# Edits to a minibinder against FabZ

The target was bacterial 3-hydroxyacyl-[acyl-carrier-protein] dehydratase, FabZ.

Target sequence: MATPLMTFEEVRGLLKQRFPMLMVDTVLELVPGQRILAVKNVTGSEIQFLGHFPERAVMPGTLIVEAFGQAASILFSRTRDLPMRPGEFLMLGVIHDMRFLVPVVPGDRLDIEVKILKLAGDVALVDGTVTVDETIVARGRLGFARAELDAKPTEPARNA

Starting binder sequence: SFFFLYVELNKKGDPDDEGLSEDDRIIKATAKVAAFVEELGRMPTEEELLEKFPNQLKPADFF

All structures and binding outcomes here were predicted from computer models, and none was measured.

Trial 1. Carrying asparagine in place of Phe4 and isoleucine in place of Glu8, the binder was predicted to attach about as firmly as the starting design, which remained the parent sequence. Phe4, in the first strand, had rested against target Val65 and Leu92, whereas asparagine only grazed Glu66 and Leu92. In the second strand, isoleucine gave up hydrogen bonds to target His96 and the Asp97 backbone. The contacts did not explain why these losses were tolerated.

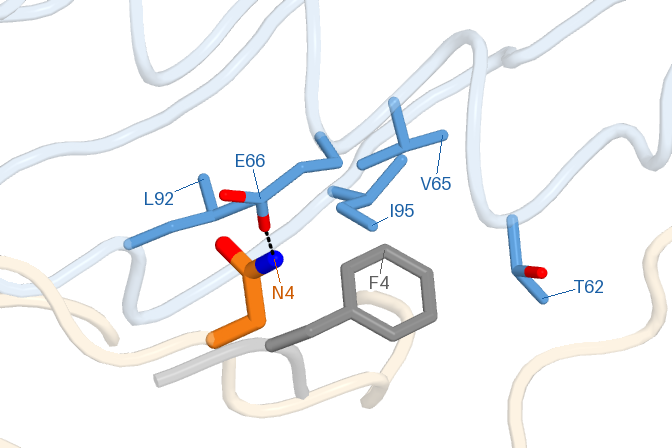
Asparagine (orange, new) in place of binder Phe4 (gray, old), with target residues in blue, including Val65, Glu66 and Leu92. Here and below, any dashes link polar atoms that lie close in one sampled model; the text follows the consensus of the predictions, so the two can differ.

Trial 2. Against the parent sequence, the variant with asparagine in place of Glu38 and valine in place of Phe63 roughly tied on predicted affinity and was not kept. Asn38, in the first helix, preserved a hydrogen bond to the backbone of target Glu148 but lost the packing against Ala147. The terminal valine no longer reached target Phe100. New contacts elsewhere, including a backbone hydrogen bond between binder Ser1 and target Leu90, may have compensated.

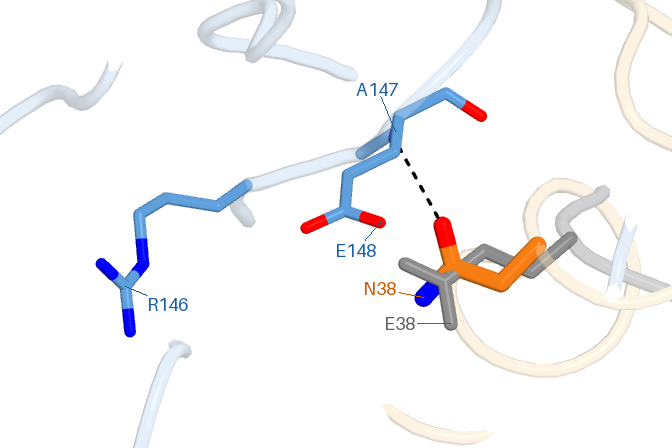
Asparagine in place of binder Glu38, beside target Arg146, Ala147 and Glu148.

Trial 3. With asparagine in place of Phe2, lysine in place of Glu8 and tryptophan in place of Ala34, the binder was expected to bind less avidly. Position 2 lost its packing against target Gly69, Gln70 and Leu90, and lysine made neither of the glutamate's hydrogen bonds. The tryptophan covered target Ala145, Arg146 and Ala147, but binder Glu38, one helical turn away, lost its hold there, perhaps crowded out by the large ring.

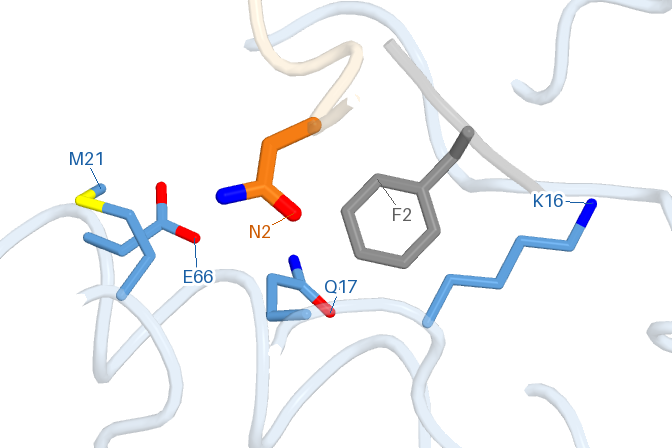
Asparagine in place of binder Phe2, near target Lys16 and Gln17, with the old binder laid onto the new pose.

Trial 4. Carrying tyrosine in place of Glu8, leucine in place of Ile26 and asparagine in place of Lys58, the binder was predicted to attach less firmly. Tyrosine lay against target Val94 and made no hydrogen bond to His96. Leu26 kept target His96, Leu125 and Arg141 but lost Val94, while position 58 had no lasting contact in either form. The binder also shifted, and its Val7 lost a backbone hydrogen bond to target Ile95.

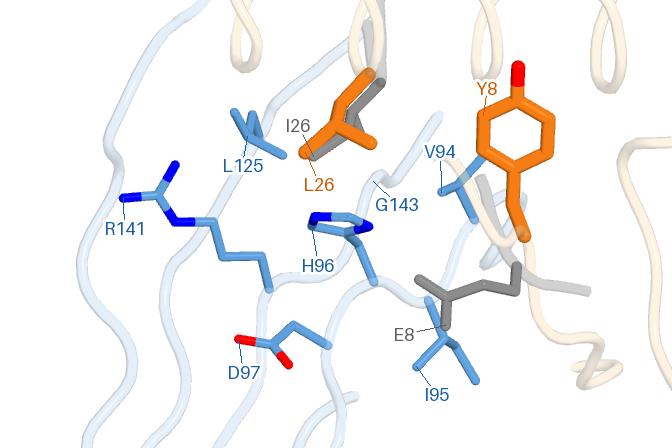
Leucine in place of binder Ile26 and tyrosine in place of Glu8, around target Val94, His96 and Arg141.

Trial 5. The variant with phenylalanine in place of Val7, valine in place of Ala29 and phenylalanine in place of Arg42 about matched the parent sequence on computed affinity and was set aside. Position 7 held target Ile95 through its backbone, a bond that either side chain allowed. Val29 fitted more closely against target Val94 without evident benefit, and position 42 still only brushed target Leu149.

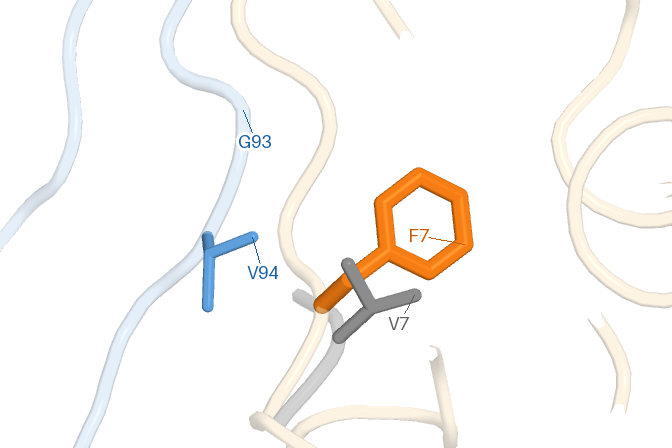
Phenylalanine in place of binder Val7, near target Gly93 and Val94.

Trial 6. With glutamine in place of Phe3, glutamate in place of Leu40 and lysine in place of Arg42, the binder was expected to bind much as before, and the parent sequence stood. Position 3 lost its packing against target Phe89 and its backbone bond to Leu92. The other two positions had little or no contact to lose. New packing of binder Leu9 and Val33 against target His96 and Gly93, respectively, may have offset the loss.

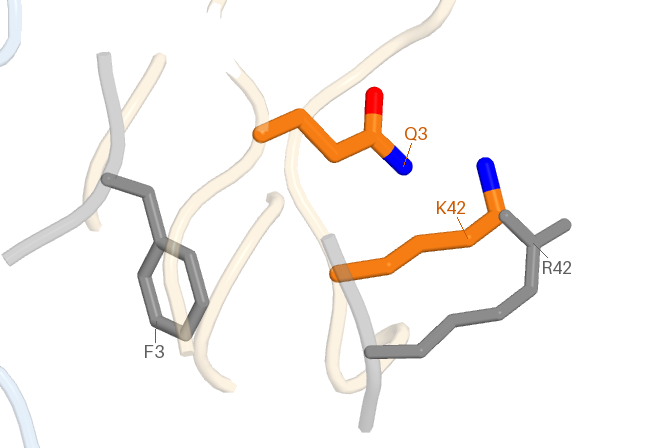
Glutamine in place of binder Phe3 and lysine in place of Arg42, with no target residue close enough to draw.

Trial 7. Carrying aspartate in place of Phe2, aspartate in place of Glu8 and isoleucine in place of Val33, the binder was predicted to attach more firmly, and all three edits entered the parent sequence. Asp8, one methylene shorter than glutamate, kept the hydrogen bond to target His96 and nestled against both Ile95 and His96. Isoleucine's extra carbon turned a glancing contact into packing against target Met91 and Gly93. Asp2 surrendered the ring's packing and only grazed target Leu90. The closer fits at positions 8 and 33 offered a plausible explanation, although no edit was tested alone.

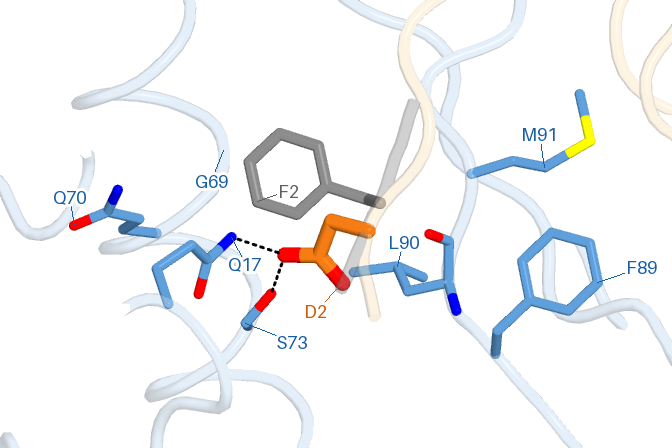
Aspartate in place of binder Phe2, near target Gly69, Gln70, Ser73 and Leu90.

Trial 8. Against the new parent sequence, the variant with isoleucine in place of Leu5 and tyrosine in place of Ile27 lost heavily on predicted affinity. The backbone at position 5 switched its hydrogen bonding from target Leu92 to Gly93 and Ile95, and binder Phe3 also lost its bond to target Leu92. Tyr27 retained target Lys118, Val123 and Leu125 and added Ala124. Either the β-branched isoleucine or the bulky tyrosine may have disturbed the strand pairing.

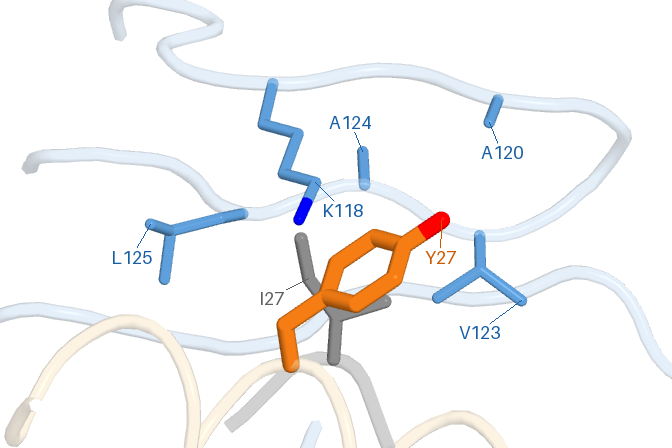
Tyrosine in place of binder Ile27, among target Lys118, Val123, Ala124 and Leu125.

Trial 9. With phenylalanine in place of Leu5 and leucine in place of Phe62, the binder was expected to bind more avidly, and both edits were carried forward. Phe5 preserved the backbone bond to target Leu92 and added packing against Met91. In the binder's terminal loop, Leu62 kept target Thr62, Ile95, Met98 and Phe100 and also reached Val65. Both edits extended nonpolar contact while retaining existing partners, so either could have helped.

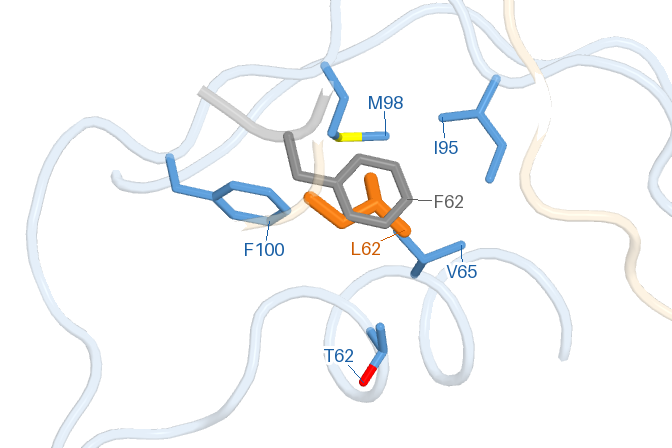
Leucine in place of binder Phe62, among target Thr62, Val65, Ile95, Met98 and Phe100.

Trial 10. Carrying glutamine in place of both Ser1 and Ile26, the binder was predicted to attach far less firmly. Gln26 stayed against target Val94, His96 and Leu125 and added hydrogen bonds to the backbones of Val94 and Arg141, while Gln1 made only light contacts. Binder Phe3 lost its backbone bonds to target Leu90 and Leu92, and binder Asp2 lost the bond it had by then formed with target Ser73. The new hydrogen bonds probably could not repay the burial of a polar amide and the loosened strand.

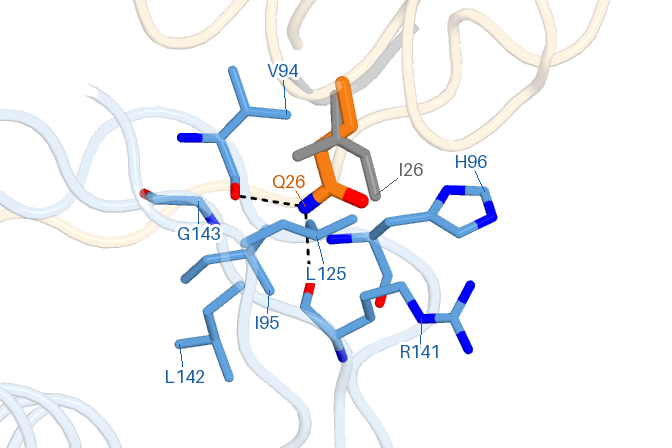
Glutamine in place of binder Ile26, among target Val94, His96, Leu125 and Arg141.

Trial 11. The variant with asparagine in place of Asp2, tyrosine in place of Asp8 and isoleucine in place of Ala29 fell far behind the parent sequence on computed affinity. Asn2 exchanged the hydrogen bond to target Ser73 for contact with Lys16. Tyr8 kept target Ile95 but lost His96 altogether. Ile29 pressed more closely against target Val94, apparently too small a gain to offset the lost polar contacts.

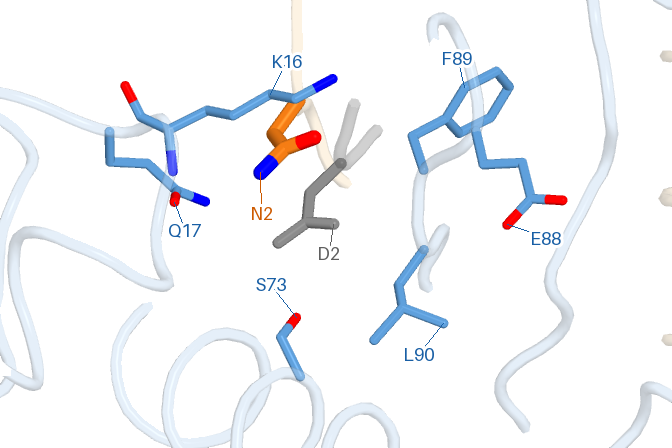
Asparagine in place of binder Asp2, near target Lys16, Ser73 and Phe89.

Trial 12. With arginine in place of Asp8 and tyrosine in place of Leu57, the binder was expected to bind far less avidly. The long, positively charged arginine left target His96 and merely skimmed Ile95, and binder Leu62 lost target Met98. Position 57 gave up only a faint contact with target Val94, which made the edit at position 8 the likelier cause.

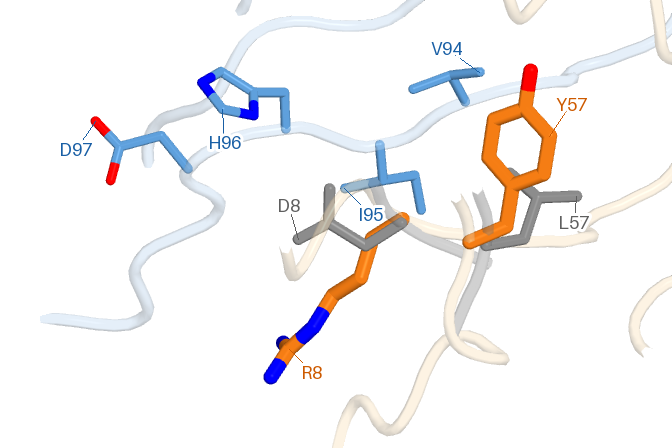
Arginine in place of binder Asp8 and tyrosine in place of Leu57, with target Val94 through Asp97.

Trial 13. Carrying tyrosine in place of Phe4 and phenylalanine in place of Thr30, the binder was predicted to attach much less firmly. Tyr4 kept target Leu92 but lost Glu66 and Gly69. Phe30 added target Gly93 to the threonine's contacts with Val123, Gly143, Phe144 and Ala145. However, the binder moved on the target, losing hydrogen bonds to target Ser73 and Leu90, which suggested that one or both sites lacked room for a larger side chain.

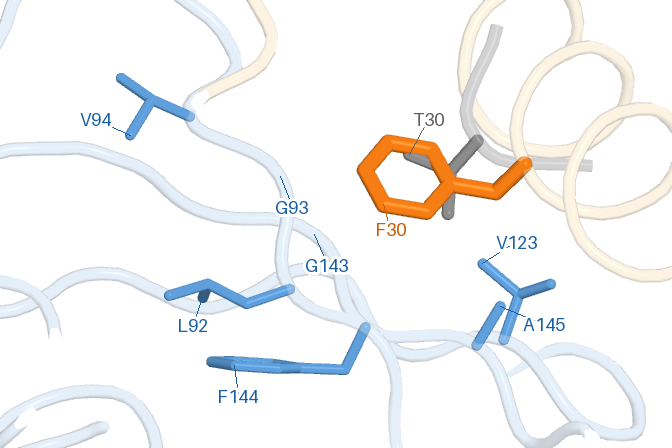
Phenylalanine in place of binder Thr30, among target Gly93, Val123, Gly143 and Phe144.

Trial 14. Against the parent sequence, the variant with phenylalanine in place of Asp2 and valine in place of Ile33 lost by a wide margin on modelled affinity. Both edits restored starting residues. Phe2 traded the bond to target Ser73 for broad packing against Glu66, Gly69, Gln70, Met91 and Phe144, while Val33 withdrew from target Met91 and Gly93. The pose shifted, and binder Phe4 lost target Glu66 and Gly69, as though the two rings competed for one surface.

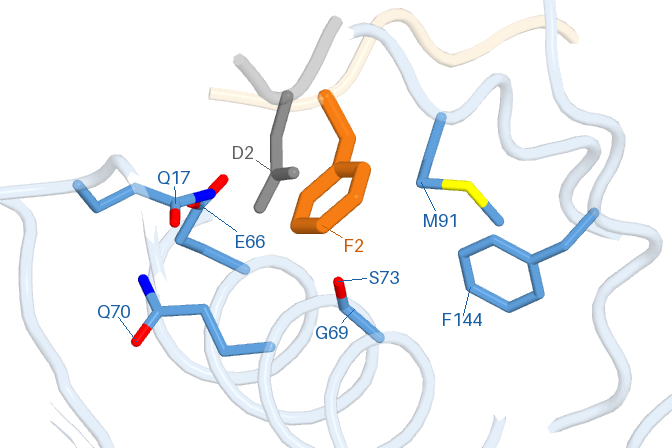
Phenylalanine in place of binder Asp2, near target Glu66, Gly69 and Gln70, with the old binder laid onto the new pose.

Trial 15. With phenylalanine in place of Asp2 and glutamate in place of Asp8, the binder was expected to bind less avidly. The ring again packed widely, here against target Gln17, Gly69, Gln70, Ser73 and Leu90, but could not supply the aspartate's hydrogen bond. Glu8 only brushed target Val94 and Ile95, and both it and binder Leu9 lost target His96. Since position 8 kept its charge, side-chain length may have mattered there too.

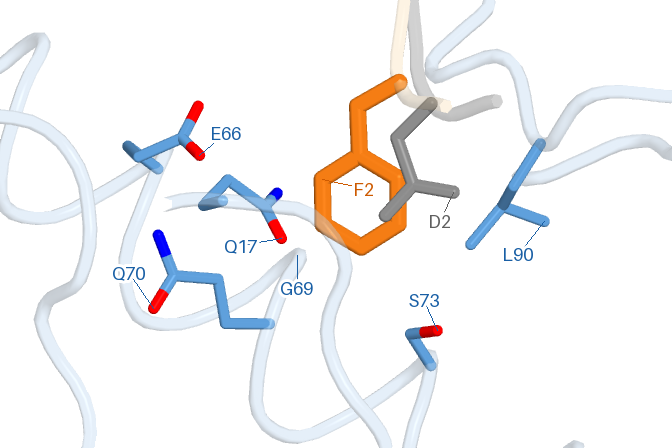
Phenylalanine in place of binder Asp2, among target Gln17, Gly69, Gln70, Ser73 and Leu90.

Trial 16. Carrying asparagine in place of Asp2 and tyrosine in place of Asp8, the binder was predicted to attach far less firmly. This pair therefore produced a large loss even without the Ile29 of trial 11. Asn2 preserved the hydrogen bond to target Ser73 this time, whereas Tyr8 again lost target His96, and binder Leu62 parted from target Ile95 and Met98. The contacts pointed mainly to position 8.

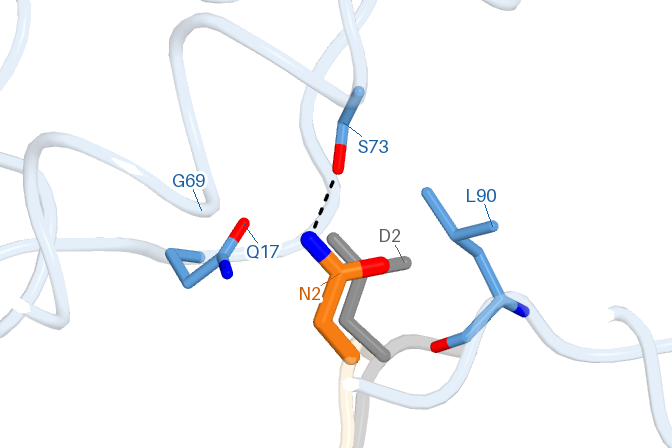
Asparagine in place of binder Asp2, near target Gln17, Gly69, Ser73 and Leu90.

Trial 17. Against the parent sequence, the variant with methionine in place of Phe4 and leucine in place of Val7 won on predicted affinity, and both edits were kept. The flexible methionine retained target Glu66 and Leu92 and exchanged Gly69 for Val65. Leu7 maintained the backbone bond to target Ile95. Binder Ser1 gained hydrogen bonds to target Gln17, Gly69 and Ser73, perhaps because removing the ring made room. These gains seemed to outweigh the contacts lost between binder Asp2 and target Ser73, and between binder Phe5 and target Met91.

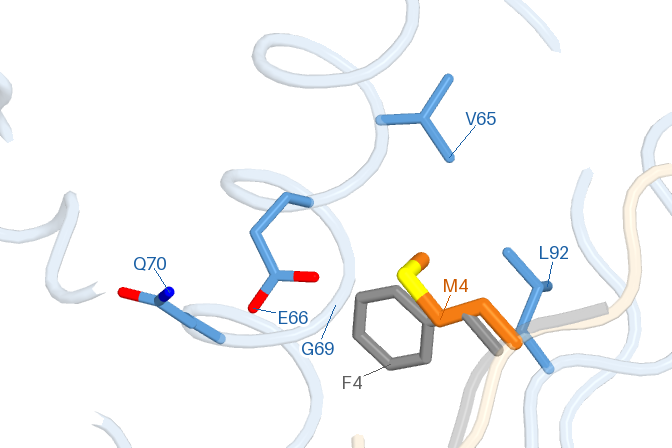
Methionine in place of binder Phe4, among target Val65, Glu66, Gly69 and Leu92.

Trial 18. With phenylalanine in place of Leu7 and tyrosine in place of Asp8, the binder was expected to bind much less avidly. Position 7 kept its backbone bond to target Ile95, but Tyr8 and binder Leu9 both lost target His96. Phenylalanine at position 7 had been tolerated in trial 5, albeit in another background, so the missing aspartate was again the more probable cause.

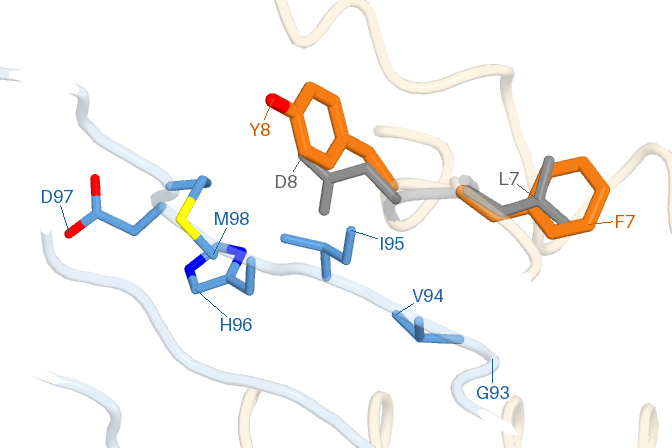
Tyrosine in place of binder Asp8 and phenylalanine in place of Leu7, along target Gly93 through Met98.

Trial 19. Carrying leucine in place of Ala34 and lysine in place of Glu38, the binder was predicted to attach with about equal firmness, and neither edit was retained. Leucine settled against target Ala145 and Ala147, in a region alanine had scarcely reached. Lysine gave up target Ala147 and the backbone of Glu148 for a salt bridge with Asp122, while binder Thr30 lost target Ala145. The exchanges appeared to cancel.

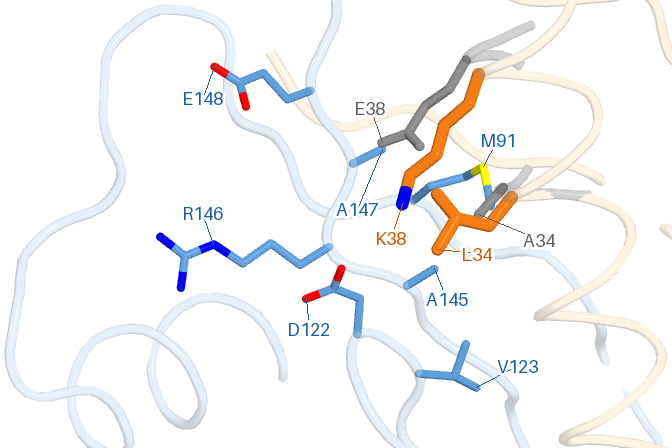
Leucine in place of binder Ala34 and lysine in place of Glu38, near target Asp122, Ala145, Ala147 and Glu148.

The best design overall came from trial 17 and was predicted to bind far better than the start. It combined Asp2, Asp8 and Ile33 from trial 7, Phe5 and Leu62 from trial 9, and Met4 and Leu7 from trial 17, in an interface modelled with confidence.

Final binder sequence: SDFMFYLDLNKKGDPDDEGLSEDDRIIKATAKIAAFVEELGRMPTEEELLEKFPNQLKPADLF

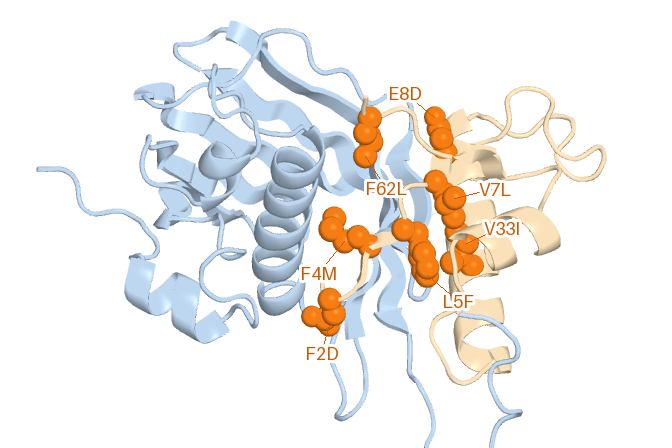
The final complex, with the target pale blue, the binder pale orange and the side chains that differ from the start as orange spheres.

The predictions favored a binder that paired its backbone with an exposed FabZ strand, joining binder positions 3, 5 and 7 to target Leu90, Leu92 and Ile95. The clearest side-chain preference was for a short acid at binder position 8, hydrogen-bonded to target His96. Every variant that replaced Asp8 fared worse, although each carried another edit too. At the binder's amino terminus, the favored combination was a small Ser1, an Asp2 that formed a salt bridge with target Lys16, and a flexible, nonpolar Met4.

Elsewhere, the predictions favored moderately sized side chains on the binder: Ile26 against target Val94, His96 and Leu125; Ile27 and Thr30 around target Val123; Ile33 against target Met91 and Gly93; and Leu62 in the nonpolar patch of target Val65, Ile95, Met98 and Phe100. Binder Asp23 and Asp24 formed salt bridges with target Arg141 and Lys118, respectively, but were never varied. The edits to avoid, as far as combined trials could show, were tyrosine or a long basic residue at binder position 8, a polar amide at 26, and aromatic rings at 2, 27 or 30. Extra local packing generally brought no predicted benefit when it came with a shifted pose or the loss of the hydrogen bond to target His96.